Designing a nanobody against ribosomal protein uL23

How can a binder cover exposed aromatic and aliphatic side chains while also satisfying the backbone groups and charges among them? That is the problem at this site on large ribosomal subunit protein uL23 from Methanosarcina acetivorans. All structures and binding outcomes here come from computation, and none has been measured.

The target sequence: MSSINYPFVTEKAMMLLDENKLQFIVDTRSNKKQILEDVEKMYGFKVKSVRTMTTMKGMKKAVLAFEEPEAAHEIATRIGLM

The starting nanobody, which is the first running best: QVQLVESGGGMVQPGGSLRLSCAASGFTFEPPAMSWVRRAPGKGPEWVSTIVVENGETSYADSVKGRFTISRDNAKNTLYLQMNSLKPEDTALYYCTAVTTYYSSGYPPFPAYWGQGTQVTVSS

Co-folded model of the target and the binder:
Amino acid sequence: MSSINYPFVTEKAMMLLDENKLQFIVDTRSNKKQILEDVEKMYGFKVKSVRTMTTMKGMKKAVLAFEEPEAAHEIATRIGLM
Amino acid sequence: QVQLVESGGGMVQPGGSLRLSCAASGFTFEPPAMSWVRRAPGKGPEWVSTIVVENGETSYADSVKGRFTISRDNAKNTLYLQMNSLKPEDTALYYCTAVTTYYSSGYPPFPAYWGQGTQVTVSS
Repeated sequence: MSSINYPFVTEKAMMLLDENKLQFIVDTRSNKKQILEDVEKMYGFKVKSVRTMTTMKGMKKAVLAFEEPEAAHEIATRIGLM
Repeated sequence: QVQLVESGGGMVQPGGSLRLSCAASGFTFEPPAMSWVRRAPGKGPEWVSTIVVENGETSYADSVKGRFTISRDNAKNTLYLQMNSLKPEDTALYYCTAVTTYYSSGYPPFPAYWGQGTQVTVSS
């Protein structure tokens, strides 16, 4: 079972794309290492860092920064968010 | 098969109101989040609002806060956007979108789905 639940789309998430970052809702039991590995496996881009936080209603959210330029935009295009 | 069908667009004078609807069908599992995105003539997509289906958490672009309200009727599987105090800059093709929680081997994970859009035109 993957640690990734779904892409999380908000105004901030769209701004993060310009910083080469993506935002996902993740399993509350997951850790940063699992999240990093799962995203790298899913999309084939190297992840520079992962931050996690809790939303207002208690979901776990992850922000991933990518090493390759334009990786976040490419992933967003593949998903169909763009 | 997944369908998102928008309706409720039209022409309205500045200061007017419209209510957009998006009927969703064909999802294997209920989408975890749904959004409205708009595209003005000659511009790229602009995210407008998102609702998390299971817990009702909402968010809005700064340009529409206090004027637009996103909501969903779970029984009808229909997403709404109540648009008040409309301005000419709100003129756009408005799309309903939904993200998914699943993927299949050989496909991009978590595909998002879009409707065909409904036109909103605000002019004197």

Residues are numbered sequentially along each chain, not by an antibody scheme. Substitutions are always in the binder.

1. In CDR3, T100 grazes target N5, Y6 and P7, while P109 rests on target M42 and Y43. Are T100->S and P109->L worth making together? Probably not; binding is predicted to fall sharply. No reliable pose emerges. Losing threonine's methyl group or proline's rigidity may unsettle the loop, but the effects cannot be separated.

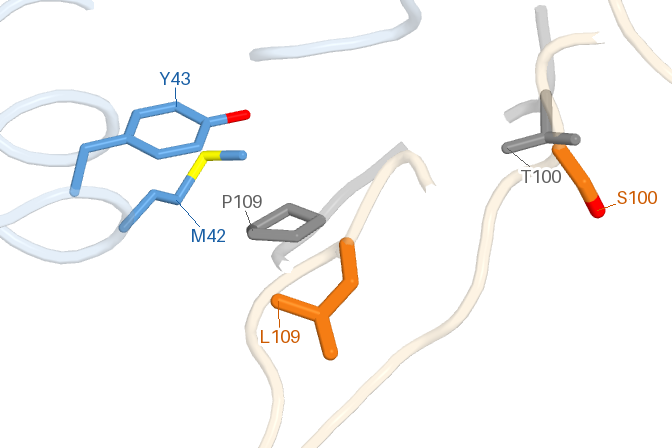
P109->L and T100->S near target M42 and Y43, with old side chains gray, new ones orange and target residues blue. The close-ups each come from a single predicted structure, whose polar contacts are dashed; a bond that most other predictions lack is treated as absent in the text.

2. A33 in CDR1 only brushes target Y6. Is the A33->L variant a stronger binder? Yes, it is predicted to be much stronger, and it becomes the running best. L33 lies against target P7, and the pose shifts. Binder V37 and P45 reach target L81 and M82, respectively. Binder T50 trades its hydrogen bond to the target V9 backbone for packing, and binder V52 leaves target F8 and M59. The longer hydrophobic side chain probably fills space that alanine leaves open.

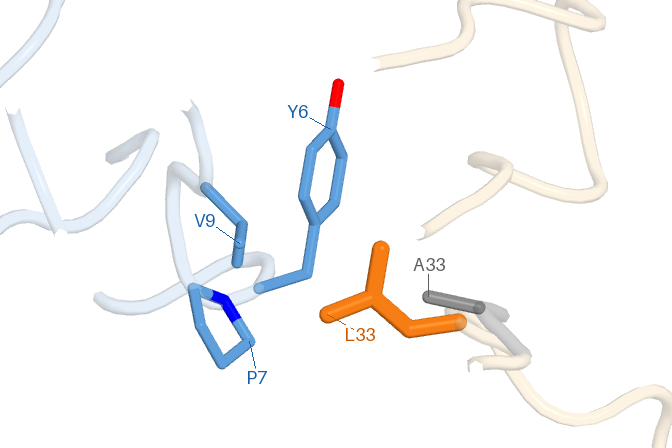
A33->L near target Y6, P7 and V9, with the old binder laid onto the new pose.

3. T101 in CDR3 has no lasting target contact in the running best. Does T101->P make a better or a worse binder? A much worse one, by prediction, with no dependable pose. Lost contacts do not explain this. Proline restricts the backbone and removes an amide hydrogen, which may distort the loop.

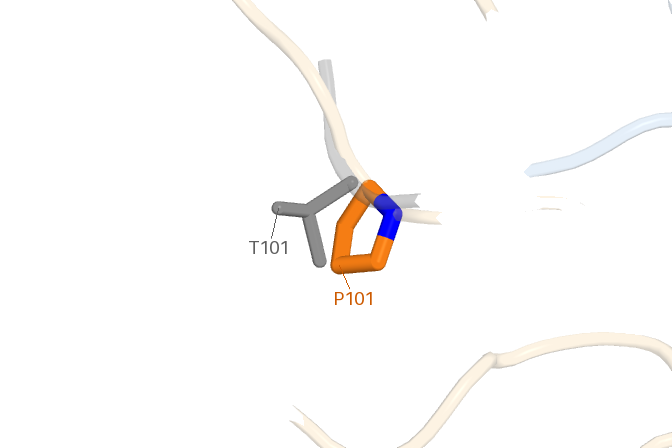
T101->P laid onto the earlier design's pose, with no target residue near enough to draw.

4. L33 in CDR1 sits on target P7, and P111 in CDR3 skims target R78. Is it worth combining L33->P with P111->Q? Probably not; a large loss of binding is expected. P33 meets target Y6 and F8, Q111 grazes target I79, and a shift in pose undoes the surrounding contact changes of trial 2. Losing leucine's reach is a plausible cause, though Q111 may contribute.

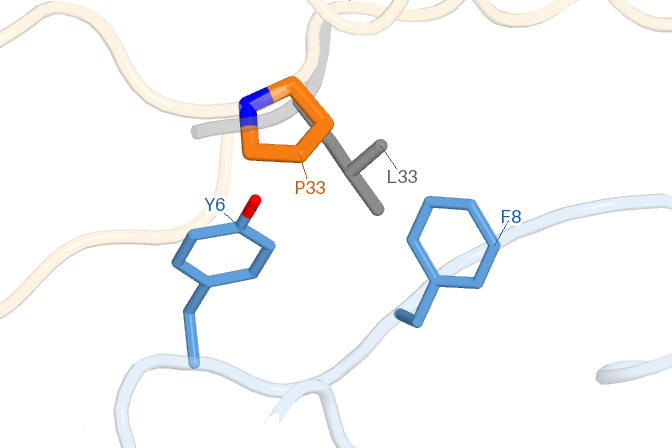
L33->P near target Y6 and F8, with the old binder laid onto the new pose.

5. S59 in CDR2 hydrogen-bonds to the target V9 backbone and touches target T10. Does the S59->V variant bind more strongly? No, it is modelled as far weaker. V59 contacts target T10 and E11 but makes no hydrogen bond. Binder V37 loses target L81, binder V52 loses target Y6, and binder E57 loses its salt bridge to target K57. A small hydroxyl side chain seems to suit this exposed backbone better.

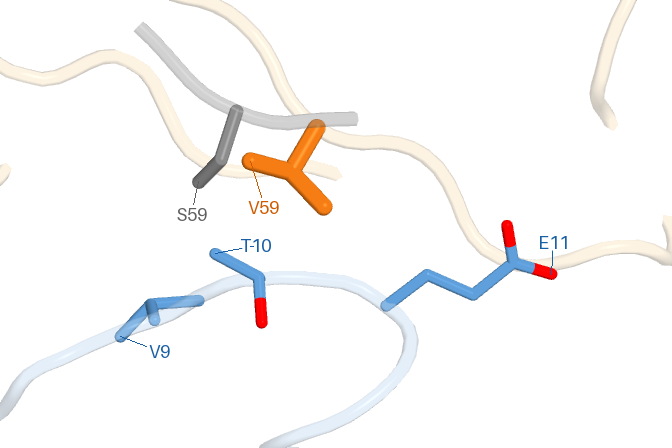
S59->V beside target V9, T10 and E11.

6. In CDR3, V99 and A112 both lean on target I79, and A112 shares a backbone hydrogen bond with target R78. Do V99->F and A112->V leave the binder better or worse? Much worse, according to the prediction. The binder cannot be placed with confidence. Extra bulk at either position may crowd target I79.

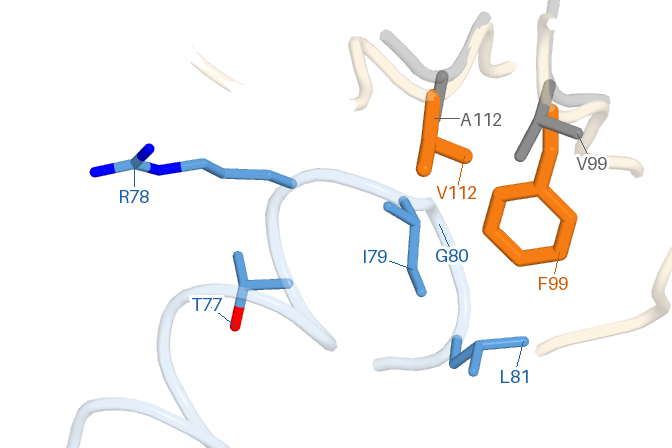
A112->V and V99->F laid onto the earlier design's pose, near target T77, R78, I79, G80 and L81.

7. T50 in CDR2 lies against target V9. Is T50->Y worthwhile? Probably not; predicted binding drops steeply. The pose is too uncertain to assign contacts. A tyrosine ring may simply be too large this close to the target.

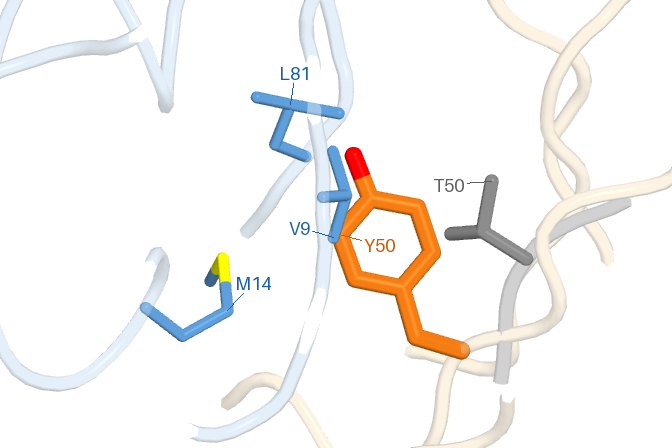
T50->Y with target V9, M14 and L81.

8. E57 in CDR2 packs against target K57 and forms a salt bridge with it, while Y102 in CDR3 touches target S2 and M42. Is a variant with E57->W and Y102->M stronger? No, it is expected to bind about as well, and the running best stays. W57 covers target K57 and M59, M102 has no steady partner, and binder P109 gains target Y43. New packing may offset the lost interactions.

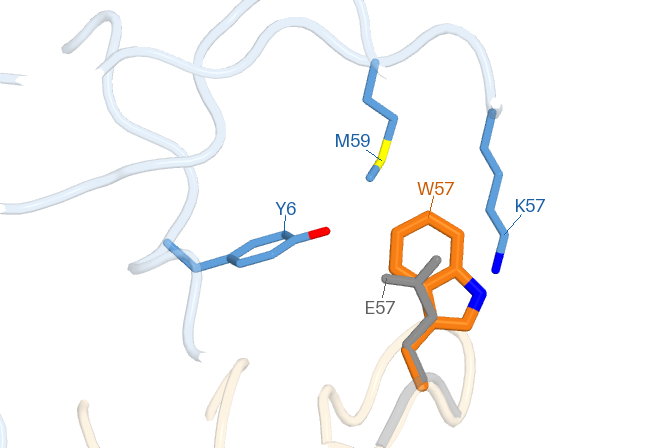
E57->W with target Y6, K57 and M59.

9. S59 in CDR2 holds the target V9 backbone by a hydrogen bond and contacts target T10. Would S59->M give a better or a worse binder? A far worse one is predicted. The methionine rests on target V9, without the hydrogen bond or the T10 contact. As with valine, nonpolar contact appears to be a poor exchange for the hydroxyl.

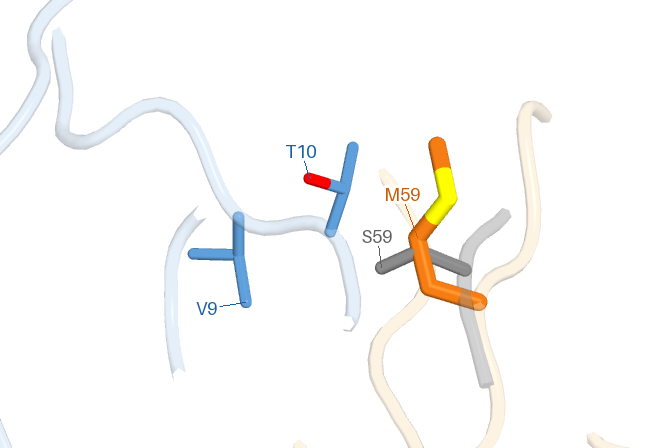
S59->M beside target V9 and T10.

10. T50 in CDR2 touches target V9, while A112 in CDR3 bonds to the target R78 backbone and meets target I79. Are T50->I and A112->R worth it? Probably not; computed binding falls a long way, and no trustworthy pose results. Isoleucine removes a hydroxyl and arginine adds length and charge, so either could disturb a close fit.

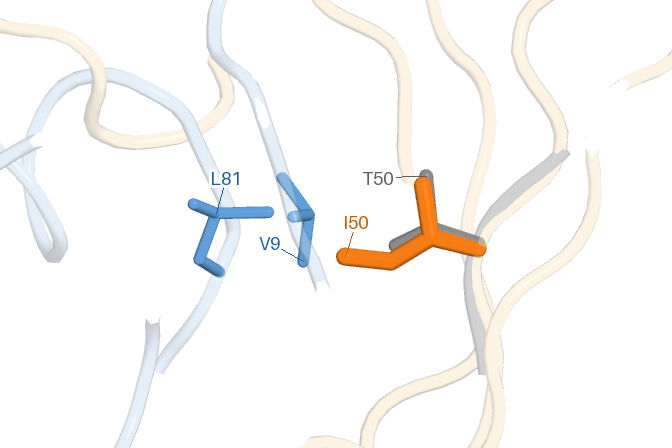
T50->I laid onto the earlier design's pose, near target V9 and L81.

11. Within CDR3, V99 contacts target I79, and Y102 contacts target S2 and M42. Do V99->W and Y102->I strengthen binding? No, it is predicted to be much weaker. The pose is unresolved. With trial 6, this suggests that position 99 has little room for a ring, although neither trial isolates that substitution.

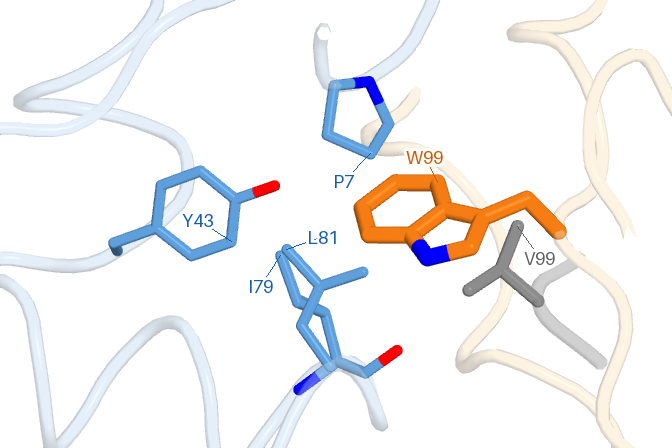
V99->W among target P7, Y43, I79 and L81.

12. V99->T keeps roughly the shape of the CDR3 valine that sits against target I79, but swaps a methyl for a hydroxyl. Is the binder better or worse? Far worse, as modelled, with no convincing pose. Since size hardly changes, the likely cost is burying a polar group against a hydrophobic surface. Position 99 seems to need a side chain both compact and nonpolar.

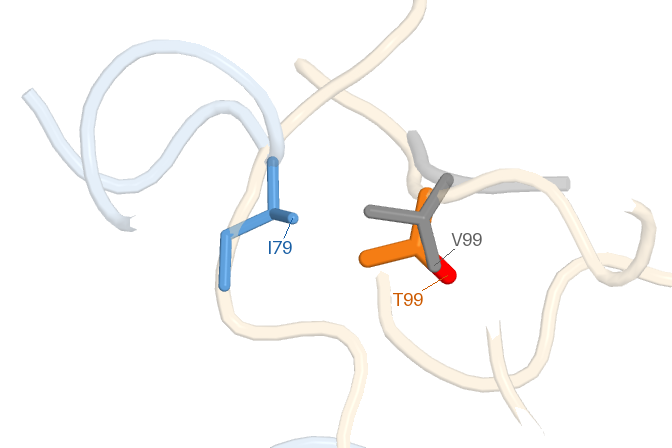
V99->T laid onto the earlier design's pose, beside target I79.

13. S59->F puts a ring in place of the CDR2 serine that bonds to the target V9 backbone and touches target T10. Is it worth making? Probably not; a large decline in binding is predicted. F59 lies on target V9 and T10, binder K65 gains a salt bridge to target E11, and binder V52 leaves target Y6. All three replacements add bulk and remove the hydroxyl, and either change could explain their losses.

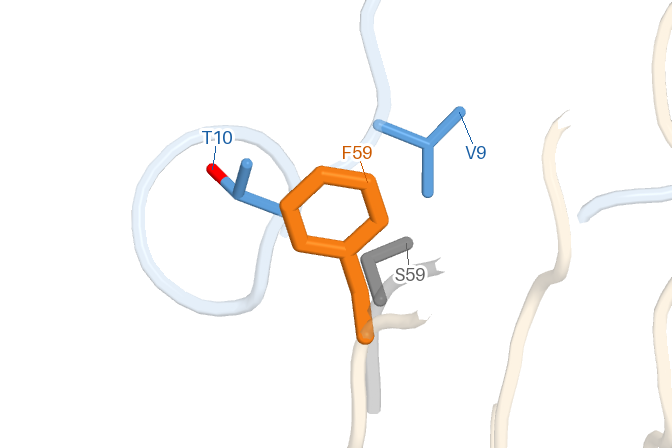
S59->F beside target V9 and T10.

14. In CDR3, T97 touches target G80 and hydrogen-bonds to its backbone, while Y103 just reaches target K41. Is the variant with T97->N and Y103->W a stronger binder? No, it is expected to be weaker. N97 keeps both interactions, W103 brushes target S2, and binder V37 loses target L81. That lost packing may matter, but neither substitution can be singled out.

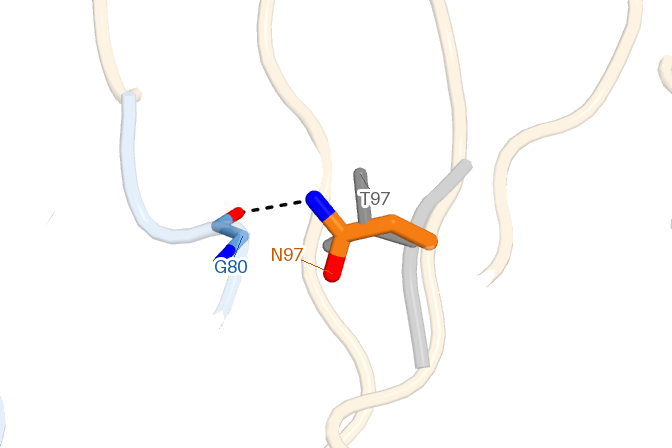
T97->N beside target G80.

15. F110 in CDR3 nestles against target I4, Y6 and M42, and neighboring P111 skims target R78. Do F110->L and P111->R make a better or a worse binder? A better one, by prediction, and both enter the running best. L110 contacts target Y6 and F24, and its backbone hydrogen-bonds to target Y43. R111 only grazes target R78 and I79, while binder Y107 and P109 gain target D38 and Y43, respectively. The gain may come from the loop settling differently.

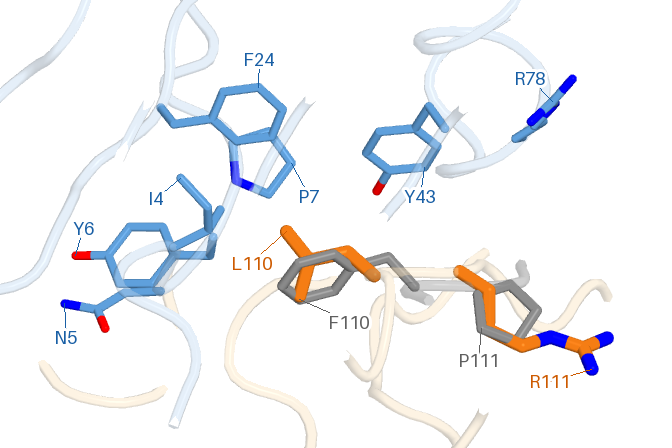
F110->L and P111->R with target I4, N5, Y6, P7, F24, Y43 and R78.

16. In CDR3, P109 rests on target M42 and Y43, while L110 touches target Y6 and F24 and bonds through its backbone to Y43. Are P109->K and L110->F worth it? Probably, yes. A gain in binding is predicted, and this becomes the running best. K109 has no stable contact, but F110 spans target I4, N5, Y6, P7, F24, M42 and I79. The pose shifts: binder L33 moves from target P7 to Y6 and F8, binder V37 and P45 lose target L81 and M82, and binder E46 nears the like charge of target E11. Removing proline may let the ring seat more fully, though neither substitution is tested alone.

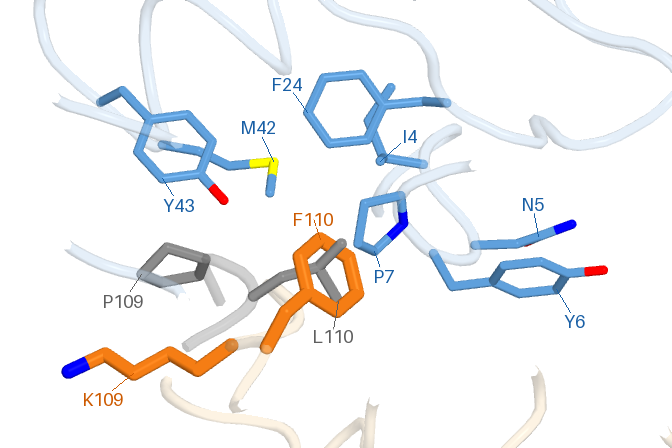
L110->F and P109->K with target I4, N5, Y6, P7, F24, M42 and Y43.

17. G56 in CDR2 lightly touches target K57, as G106 in CDR3 does target S2. Is the variant with G56->Q and G106->L stronger? No, predicted binding is comparable, and neither is kept. Q56 and L106 make the same glancing contacts, so the added side chains probably bury little surface.

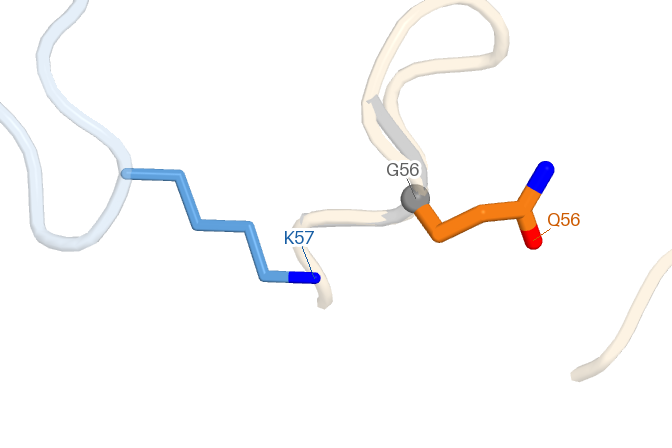
G56->Q beside target K57.

The overall best comes from trial 16 and is predicted to bind far better than the start. It carries A33->L, P109->K and P111->R, with the original F110 restored.

Its sequence: QVQLVESGGGMVQPGGSLRLSCAASGFTFEPPLMSWVRRAPGKGPEWVSTIVVENGETSYADSVKGRFTISRDNAKNTLYLQMNSLKPEDTALYYCTAVTTYYSSGYPKFRAYWGQGTQVTVSS

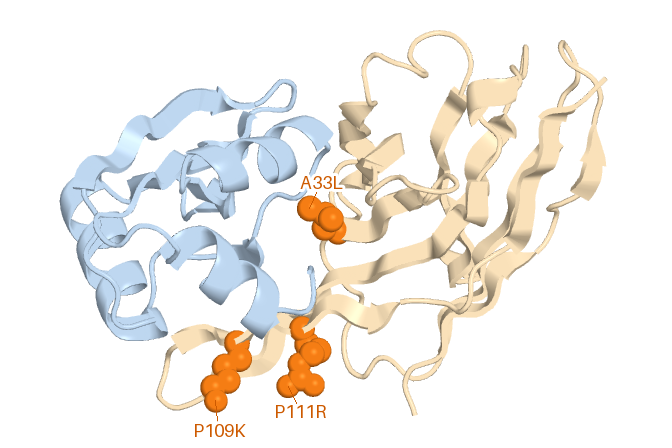
The whole final complex, with the target pale blue, the binder pale orange and side chains that differ from the start as orange spheres.

What does this target want from a binder? The predictions favor hydrophobic cover for the target's Y6, P7 and F8 stretch, supplied by leucine at binder position 33, compact valine at 99 and phenylalanine at 110. Leucine also serves at 110 alongside R111. Replacing both prolines flanking that position is favored, perhaps through loop shape, since neither new side chain makes a firm contact.

Around this core, the predictions favor keeping small residues near the target backbone. In the final model, binder T50 hydrogen-bonds to the target V9 backbone, binder S59 rests on target T10, and binder A112 pairs backbone to backbone with target I79. Farther out, binder W47 covers target V9 through E11 and M14, binder W114 bonds to target G80, binder Y107 bonds to target D38, and binder N55 and E57 engage the target loop around K57.

The predictions argue against larger nonpolar residues at binder position 59, tyrosine at 50, a polar group at 99 and proline at 101. Added bulk at 99 or 112 also looks unfavorable, though that evidence comes only from paired substitutions.